# Nanobody mutants against a Helicobacter acyltransferase

The target is UDP-3-O-(3-hydroxymyristoyl)glucosamine N-acyltransferase from Helicobacter.

Target sequence: MGENVKIIEPCNLYECYLGDNVFVGPFVEIQRGVKIGAKSRIQSHSFLCELVNIGESCFIGHGVMFINDLFTEGKPANGDFTKYKETKIGNRVSIGSNATILPVEICDDVVIGAGSVVTKNITKKGIYAGNPARFIREI

Starting nanobody, numbered sequentially along the chain: EVQLVESGGGLVQTGDSLRLSCAASGSDFSTALMAWFRQAPGKQRELVARVTFSGYPYYADFAKVRFTISRDTAKQTVYLQMSSLRPEDTAVYYCAVKRGDDVYWGQGTQVTVSS

Structure prediction before any mutation:
Amino acid sequence: MGENVKIIEPCNLYECYLGDNVFVGPFVEIQRGVKIGAKSRIQSHSFLCELVNIGESCFIGHGVMFINDLFTEGKPANGDFTKYKETKIGNRVSIGSNATILPVEICDDVVIGAGSVVTKNITKKGIYAGNPARFIREI
Amino acid sequence: EVQLVESGGGLVQTGDSLRLSCAASGSDFSTALMAWFRQAPGKQRELVARVTFSGYPYYADFAKVRFTISRDTAKQTVYLQMSSLRPEDTAVYYCAVKRGDDVYWGQGTQVTVSS
Repeated sequence: MGENVKIIEPCNLYECYLGDNVFVGPFVEIQRGVKIGAKSRIQSHSFLCELVNIGESCFIGHGVMFINDLFTEGKPANGDFTKYKETKIGNRVSIGSNATILPVEICDDVVIGAGSVVTKNITKKGIYAGNPARFIREI
Repeated sequence: EVQLVESGGGLVQTGDSLRLSCAASGSDFSTALMAWFRQAPGKQRELVARVTFSGYPYYADFAKVRFTISRDTAKQTVYLQMSSLRPEDTAVYYCAVKRGDDVYWGQGTQVTVSS
């Protein structure tokens, strides 16, 4: 755990890595092995599943849900190493409240609108929104 | 082209230690999930341990006490430190690397533990 980390209980933090000056709001669950870069803020009620990496200076809004299991064969992976997928969030990414993030890579300097469902990698900085999320405009 | 190169296997005696290595090349595996599997004669391939990109390990029950998985992300290399080896650990050990939808397997390295 880094320096000056602020955690507001109650929350469920399971062997995760928090960088310096990270904020974690109440009712957050962060699963094992998740890494949160320095200065990032995780707002209340968000769920960060295993295999999620969050860069520096990110803002994860309230009630944001990350996914690592797409039910590839019509059923849960149930521990099968070959079925889980990773998520990598770059630096200075802001994710609006109630967004759902499928296993994707998101580059630096992206804004995800509230309520969006991100289903594909994002390789161009800018603002994205919708279900499925689509490019809206440059910042 | 992706390549996984395993090394470190061999013939050892009960109680000895071995360190297996697997170097991955041909793609960026910095966010990949890395694992060791083993297959004993006449048995199905089974997970030994896996490790996330951040270094968080998971172990099969038989491996929890005696084996340690780790990785060096800069070298794209995963390790399995095996201690207090027993004859039942005799198997071909396979490296596996998963990134997105792709799973890559090494050719295997033989570990034989004699009495």

All structures here are computed, and each change in binding reflects how a model scores that structure, with nothing measured.

## 1. V97R

With V97R in CDR3, predicted affinity falls relative to the starting design. The binder's V97 only grazes the target's F81, and with arginine in its place the complex cannot be modelled with confidence. A long, charged side chain may be hard to accommodate where a compact hydrophobic one sits, but so faint a contact explains little. The starting design remains the incumbent.

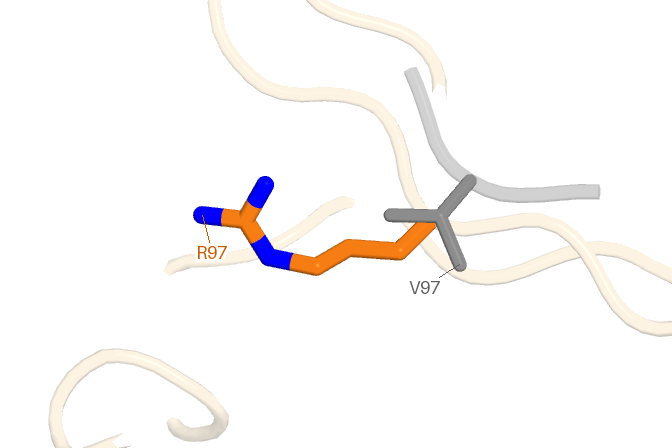
Close-up of V97R, with the old side chain in gray and the new one in orange; target residues, blue in these close-ups, are too distant to appear here. Only one of the repeated predictions is pictured each time, with dashes for its possible hydrogen bonds; the text follows the consensus of the predictions, so the two can differ.

## 2. T31N

T31N, in CDR1, is predicted to improve binding. The original threonine rests against the target's K88. Asparagine keeps that contact and adds a hydrogen bond to the target's N53. Its amide reaches farther than the threonine hydroxyl and can both donate and accept hydrogen bonds, which probably suits this polar patch. The replacement is carried forward, and this mutant becomes the incumbent.

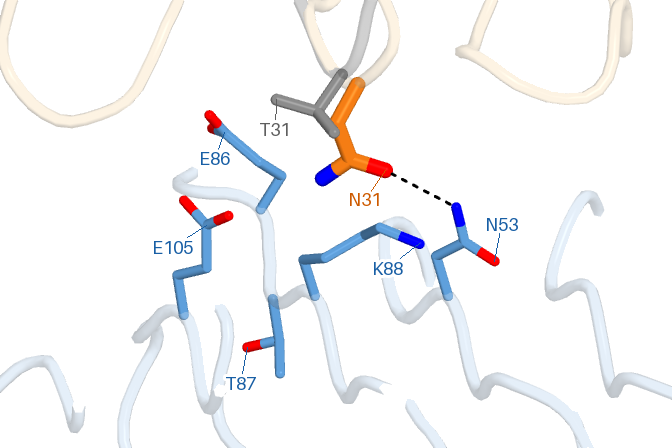
T31N with the target's N53, E86, T87, K88 and E105.

## 3. S54Y

The CDR2 mutant S54Y scores far below the incumbent. The binder's S54 lies against the target's Y17 and forms a hydrogen bond to the backbone of the target's G33. With tyrosine, the model finds no reliable binding arrangement. Tyrosine also has a hydroxyl, but carries it at the far end of a large ring, so it is unlikely to reach the same backbone partner from the same position. The serine stays.

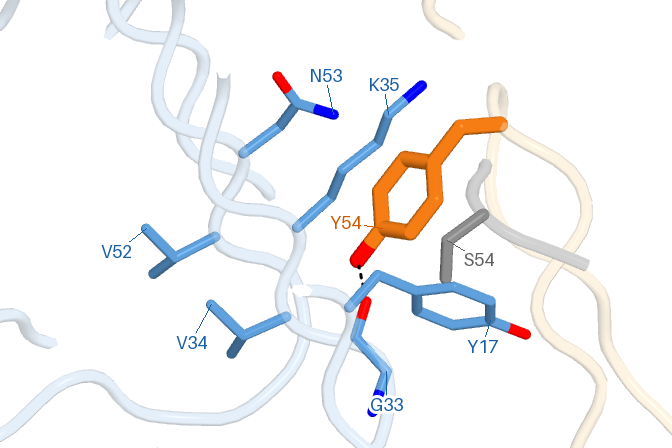
S54Y with the target's Y17, G33, V34, K35, V52 and N53.

## 4. D101Q

Predicted affinity decreases with D101Q. At this CDR3 position, the binder's aspartate forms a salt bridge with the target's K85. Glutamine still touches the lysine, but its neutral amide cannot supply the opposite charge. The comparison suggests that the value of this contact lies in the charge pairing more than in simple proximity, and D101 is retained.

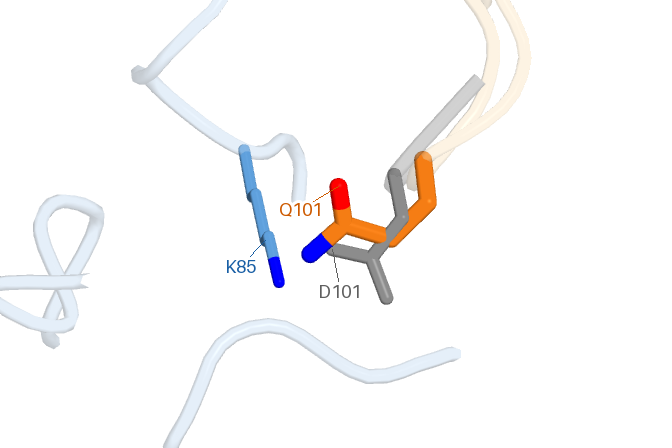
D101Q beside the target's K85.

## 5. A96V

A96V, at the base of CDR3, is inferior to the incumbent by the score. The alanine makes marginal contact with the target's F81, whereas the larger valine has no consistent contact with the target at all.

The surroundings shift as well. The binder's L47 comes to rest on the target's F81, while the binder's K98 leaves that ring and gains a salt bridge with the target's E86. One reading is that the branched side chain disturbs the fit around F81, and that the new contacts do not compensate. The replacement is dropped.

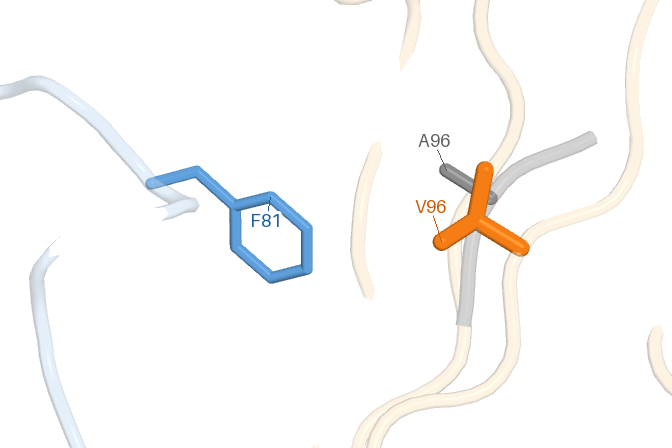
A96V beside the target's F81.

## 6. G55V

G55V is predicted to impair binding. The binder's G55, in CDR2, just brushes the target's Y17, and valine makes no lasting contact there. That small difference hardly accounts for the result. Glycine can adopt backbone angles that are unfavorable for valine, so the replacement may strain the loop between the binder's S54 and Y56, both of which meet the target. The incumbent keeps its glycine.

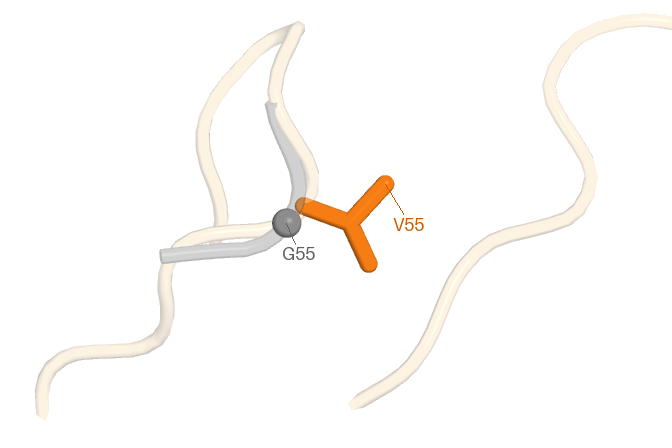
G55V, with no target residue near enough to be drawn.

## 7. T52S

T52S leaves predicted affinity essentially unchanged. This CDR2 replacement removes a methyl group and preserves the hydroxyl. Threonine and serine both sit at the very edge of contact with the target's G33 and L51, so the methyl appears to contribute little in this setting. With no clear gain, the incumbent is still the design carrying T31N alone.

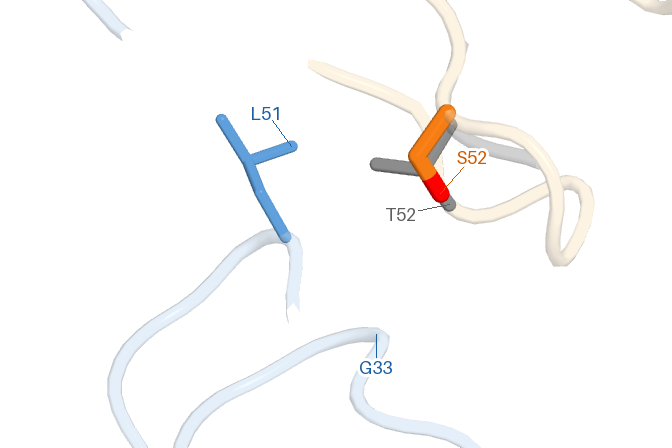
T52S with the target's G33 and L51.

## 8. N31D/D101N

For the double mutant N31D/D101N, predicted affinity falls sharply. In the incumbent, the binder's N31 hydrogen-bonds to the target's N53 and touches its K88, while the binder's D101 pairs with the target's K85. The mutant yields no dependable model of the complex.

Both replacements roughly preserve shape while changing charge. Aspartate at position 31 lacks the amide's hydrogen-bond donor and brings a negative charge near the target's E86 and E105, although K88 could offset it. Asparagine at position 101 cannot form the salt bridge, echoing the glutamine in mutant 4. Their shares of the loss cannot be separated, and neither is kept.

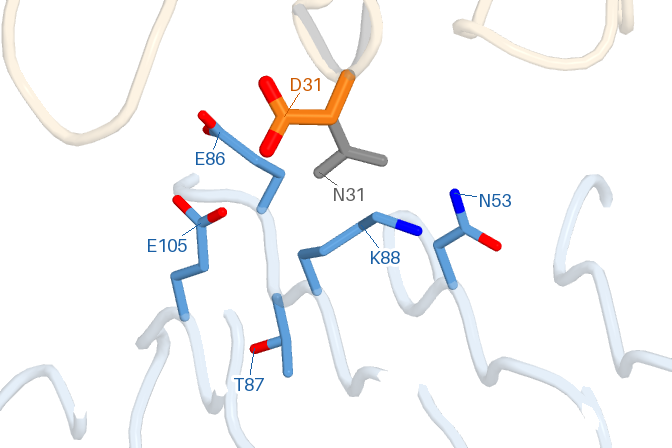
N31D, with the mutant laid onto the incumbent's pose, beside the target's N53, E86, T87, K88 and E105.

## 9. S54A

S54A scores well below the incumbent. Alanine preserves the binder's contact with the target's Y17, but has no hydroxyl, and the hydrogen bond to the backbone of the target's G33 disappears.

This mutant is informative because it adds no bulk. Crowding could have explained the tyrosine result, but it cannot readily explain this one. The simplest inference covering both is that the position needs a hydroxyl held close to the binder's main chain. S54 stays in place.

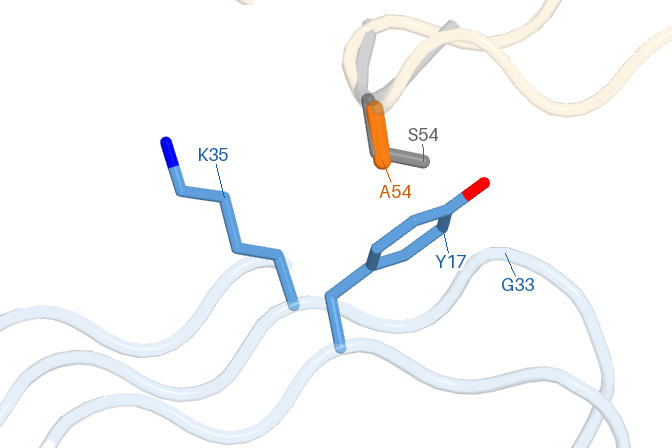
S54A with the target's Y17, G33 and K35.

## 10. A35F/Y58R

Predicted affinity rises with A35F/Y58R. In CDR1, the binder's A35 touches the target's F81, while the phenylalanine that replaces it lies against the target's T82. In CDR2, Y58 has no regular partner, but R58 forms a salt bridge with the target's E50 and packs against its F81. Arginine can do both because its charged group tops a long, partly hydrocarbon side chain. It also sits near the target's R32, a potential repulsion that the design seems to tolerate.

Other contacts are redistributed. The binder's L33, F37 and K98 all leave the target's F81. The binder's L47, in the framework, now meets the target's F81 and T82, and the binder's L33 reaches the target's E86. The gain could come from the new charge pair, the repacking or both, so neither replacement can take sole credit. Both pass into the new incumbent.

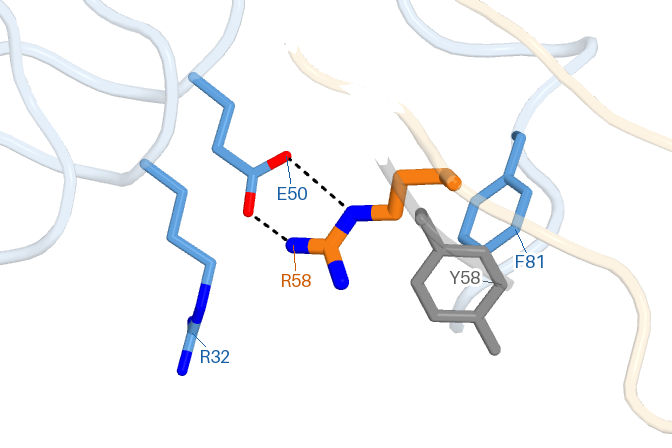
Y58R with the target's R32, E50 and F81.

## 11. T52S

T52S, now made alongside T31N/A35F/Y58R, is superior to the incumbent by the score. In this background the binder's T52 packs against the target's L51, while serine only skims the target's G33 and L51.

No new interaction explains the gain. Perhaps removing the methyl lets CDR2 settle more comfortably in the repacked interface. The same replacement made no real difference in mutant 7, which shows that a predicted effect can depend on the rest of the sequence. This time S52 is carried forward, and the mutant becomes the incumbent.

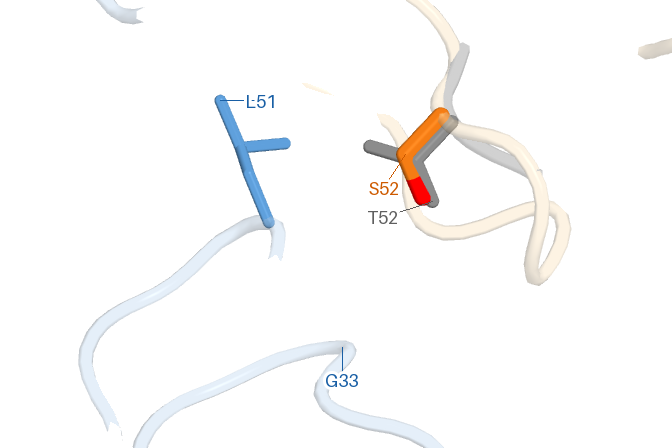
T52S in the A35F/Y58R background, with the target's G33 and L51.

## 12. L33D/R50S

L33D/R50S is predicted to impair binding severely. The binder's L33, in CDR1, lies against the target's L51 and E86. The binder's R50, in CDR2, touches the target's L51 and F81 and hydrogen-bonds to the F81 backbone. With both replaced, the model cannot place the nanobody with confidence.

Aspartate would put a negative charge beside a hydrophobic leucine and an acidic glutamate, while serine is probably too short to reproduce the arginine's contacts. Either change could be costly, and the incumbent stands.

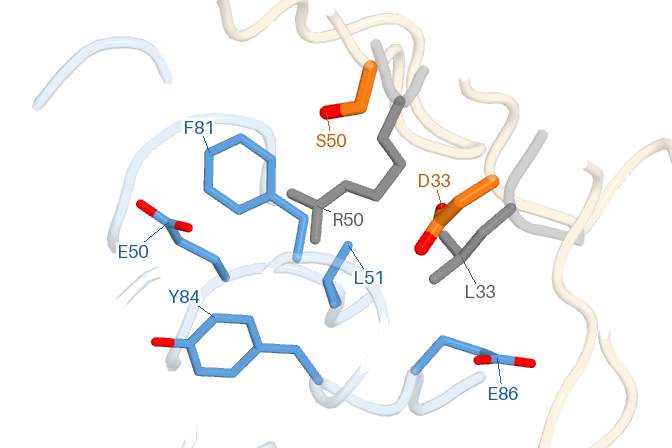
R50S and L33D with the target's E50, L51, F81, Y84 and E86.

## 13. N31T/R58Y

Predicted affinity decreases steeply with N31T/R58Y, which restores two starting residues. The binder's T31 still touches the target's K88 but loses the hydrogen bond to its N53. The binder's Y58 packs against the target's R32, E50 and F81 and hydrogen-bonds to E50, so it is well engaged, yet the salt bridge is gone.

Mutant 2 already showed an advantage for asparagine at position 31. The present result also fits a preference for positive charge opposite the target's E50, though it does not isolate that effect. N31 and R58 both remain.

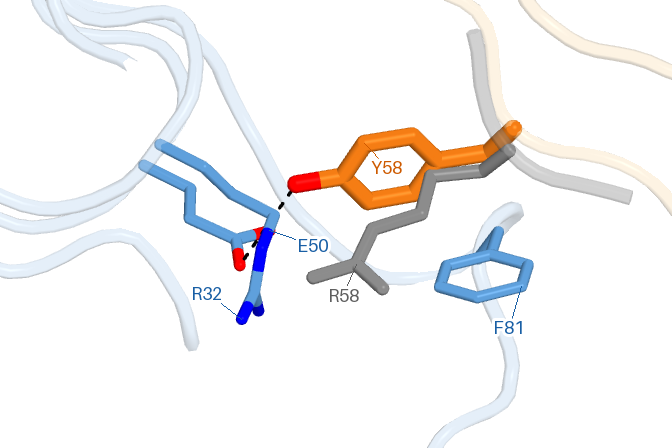
R58Y with the target's R32, E50 and F81.

## 14. F53L/S54V

The CDR2 pair F53L/S54V scores below the incumbent. The binder's F53 spreads across the target's L51, V52 and N53. Leucine retains only N53 from that set and touches the target's E86 instead. Valine at binder position 54 contacts the target's Y17, K35 and N53, but cannot make the hydrogen bond to the G33 backbone. The binder's N31 also loses its hydrogen bond to the target's N53.

Extra packing by valine might explain why the decline is milder than with S54A, but the accompanying leucine makes that uncertain. Neither replacement is adopted.

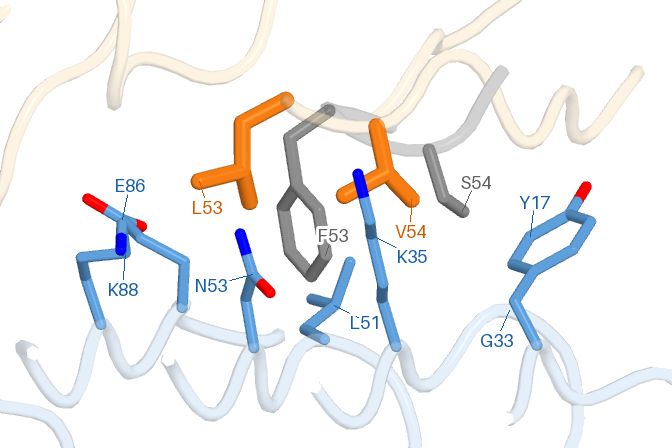
F53L/S54V with the target's Y17, G33, K35, L51, N53, E86 and K88.

## 15. F35I/F53Y

F35I/F53Y is markedly inferior by the score. The binder's F35 rests on the target's T82, whereas the shorter isoleucine finds no stable contact. Tyrosine at binder position 53 keeps the packing on the target's L51, V52 and N53 and adds hydrogen bonds to their backbone. Elsewhere, the binder's K98 gains a salt bridge with the target's E86, and the binder's L33 loses contact with that glutamate.

New polar contacts evidently do not guarantee a better prediction. The loss could stem from space left empty at position 35, from the cost of burying the tyrosine hydroxyl, or from both. The incumbent keeps its two phenylalanines.

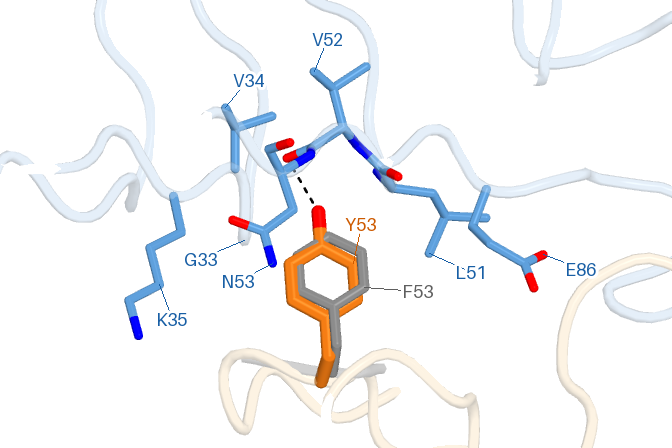
F53Y with the target's G33, V34, K35, L51, V52, N53 and E86.

## 16. S54R

With S54R, predicted affinity falls a long way. The binder's serine sits against the target's Y17 and hydrogen-bonds to its G33 backbone, while the arginine mutant gives no trustworthy bound structure. Arginine can donate hydrogen bonds, but it is probably too long for this one and brings positive charge near the target's K35. Like tyrosine, alanine and valine, it lacks the short-reach hydroxyl that this site seems to favor. The incumbent is unchanged.

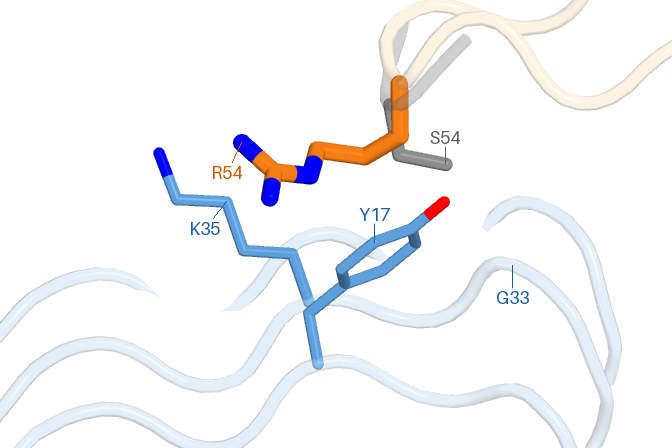
S54R with the target's Y17, G33 and K35.

## What the predictions favor

The best design overall is mutant 11, carrying T31N/A35F/T52S/Y58R. Its predicted affinity is far above that of the starting nanobody, and its interface is modelled with confidence.

Final sequence: EVQLVESGGGLVQTGDSLRLSCAASGSDFSNALMFWFRQAPGKQRELVARVSFSGYPRYADFAKVRFTISRDTAKQTVYLQMSSLRPEDTAVYYCAVKRGDDVYWGQGTQVTVSS

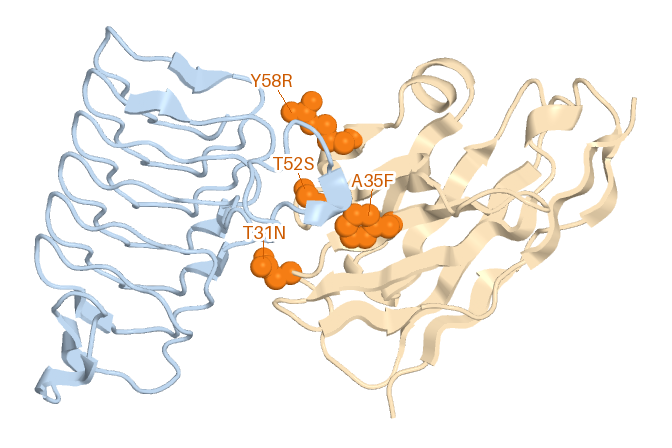
The whole final complex, with the target in pale blue, the binder in pale orange and the side chains that differ from the start as orange spheres.

The predictions favor a binder that covers the target's L51, F81 and T82 with hydrocarbon surface. The binder's L33, F35, F37, L47 and F53 provide it, helped by the long side chains of R50 and R58. Phenylalanine is the best-supported choice at binder positions 35 and 53, although the alternatives were compared only in double mutants.

Around that patch, the model prefers well-placed polar groups. The clearest case is serine at binder position 54, facing the target's G33 backbone, followed by asparagine at position 31, facing the target's N53. The binder's R50, K98 and G100 also hydrogen-bond to the target's F81 to E86 stretch, and its Y56 to the target's E15. Opposite charges complete the interface: the binder's D101 pairs with the target's K85, R58 with E50, and R99 with E105. Of these pairs, only the first is tested by a single replacement.

The predictions argue against removing the short hydroxyl at binder position 54, neutralizing D101, or putting larger residues in place of G55, A96 and V97. Aspartate at binder positions 31 or 33 is also suspect, on the evidence of paired replacements. At position 52 they favor serine, with an advantage that appears only once F35 and R58 are present.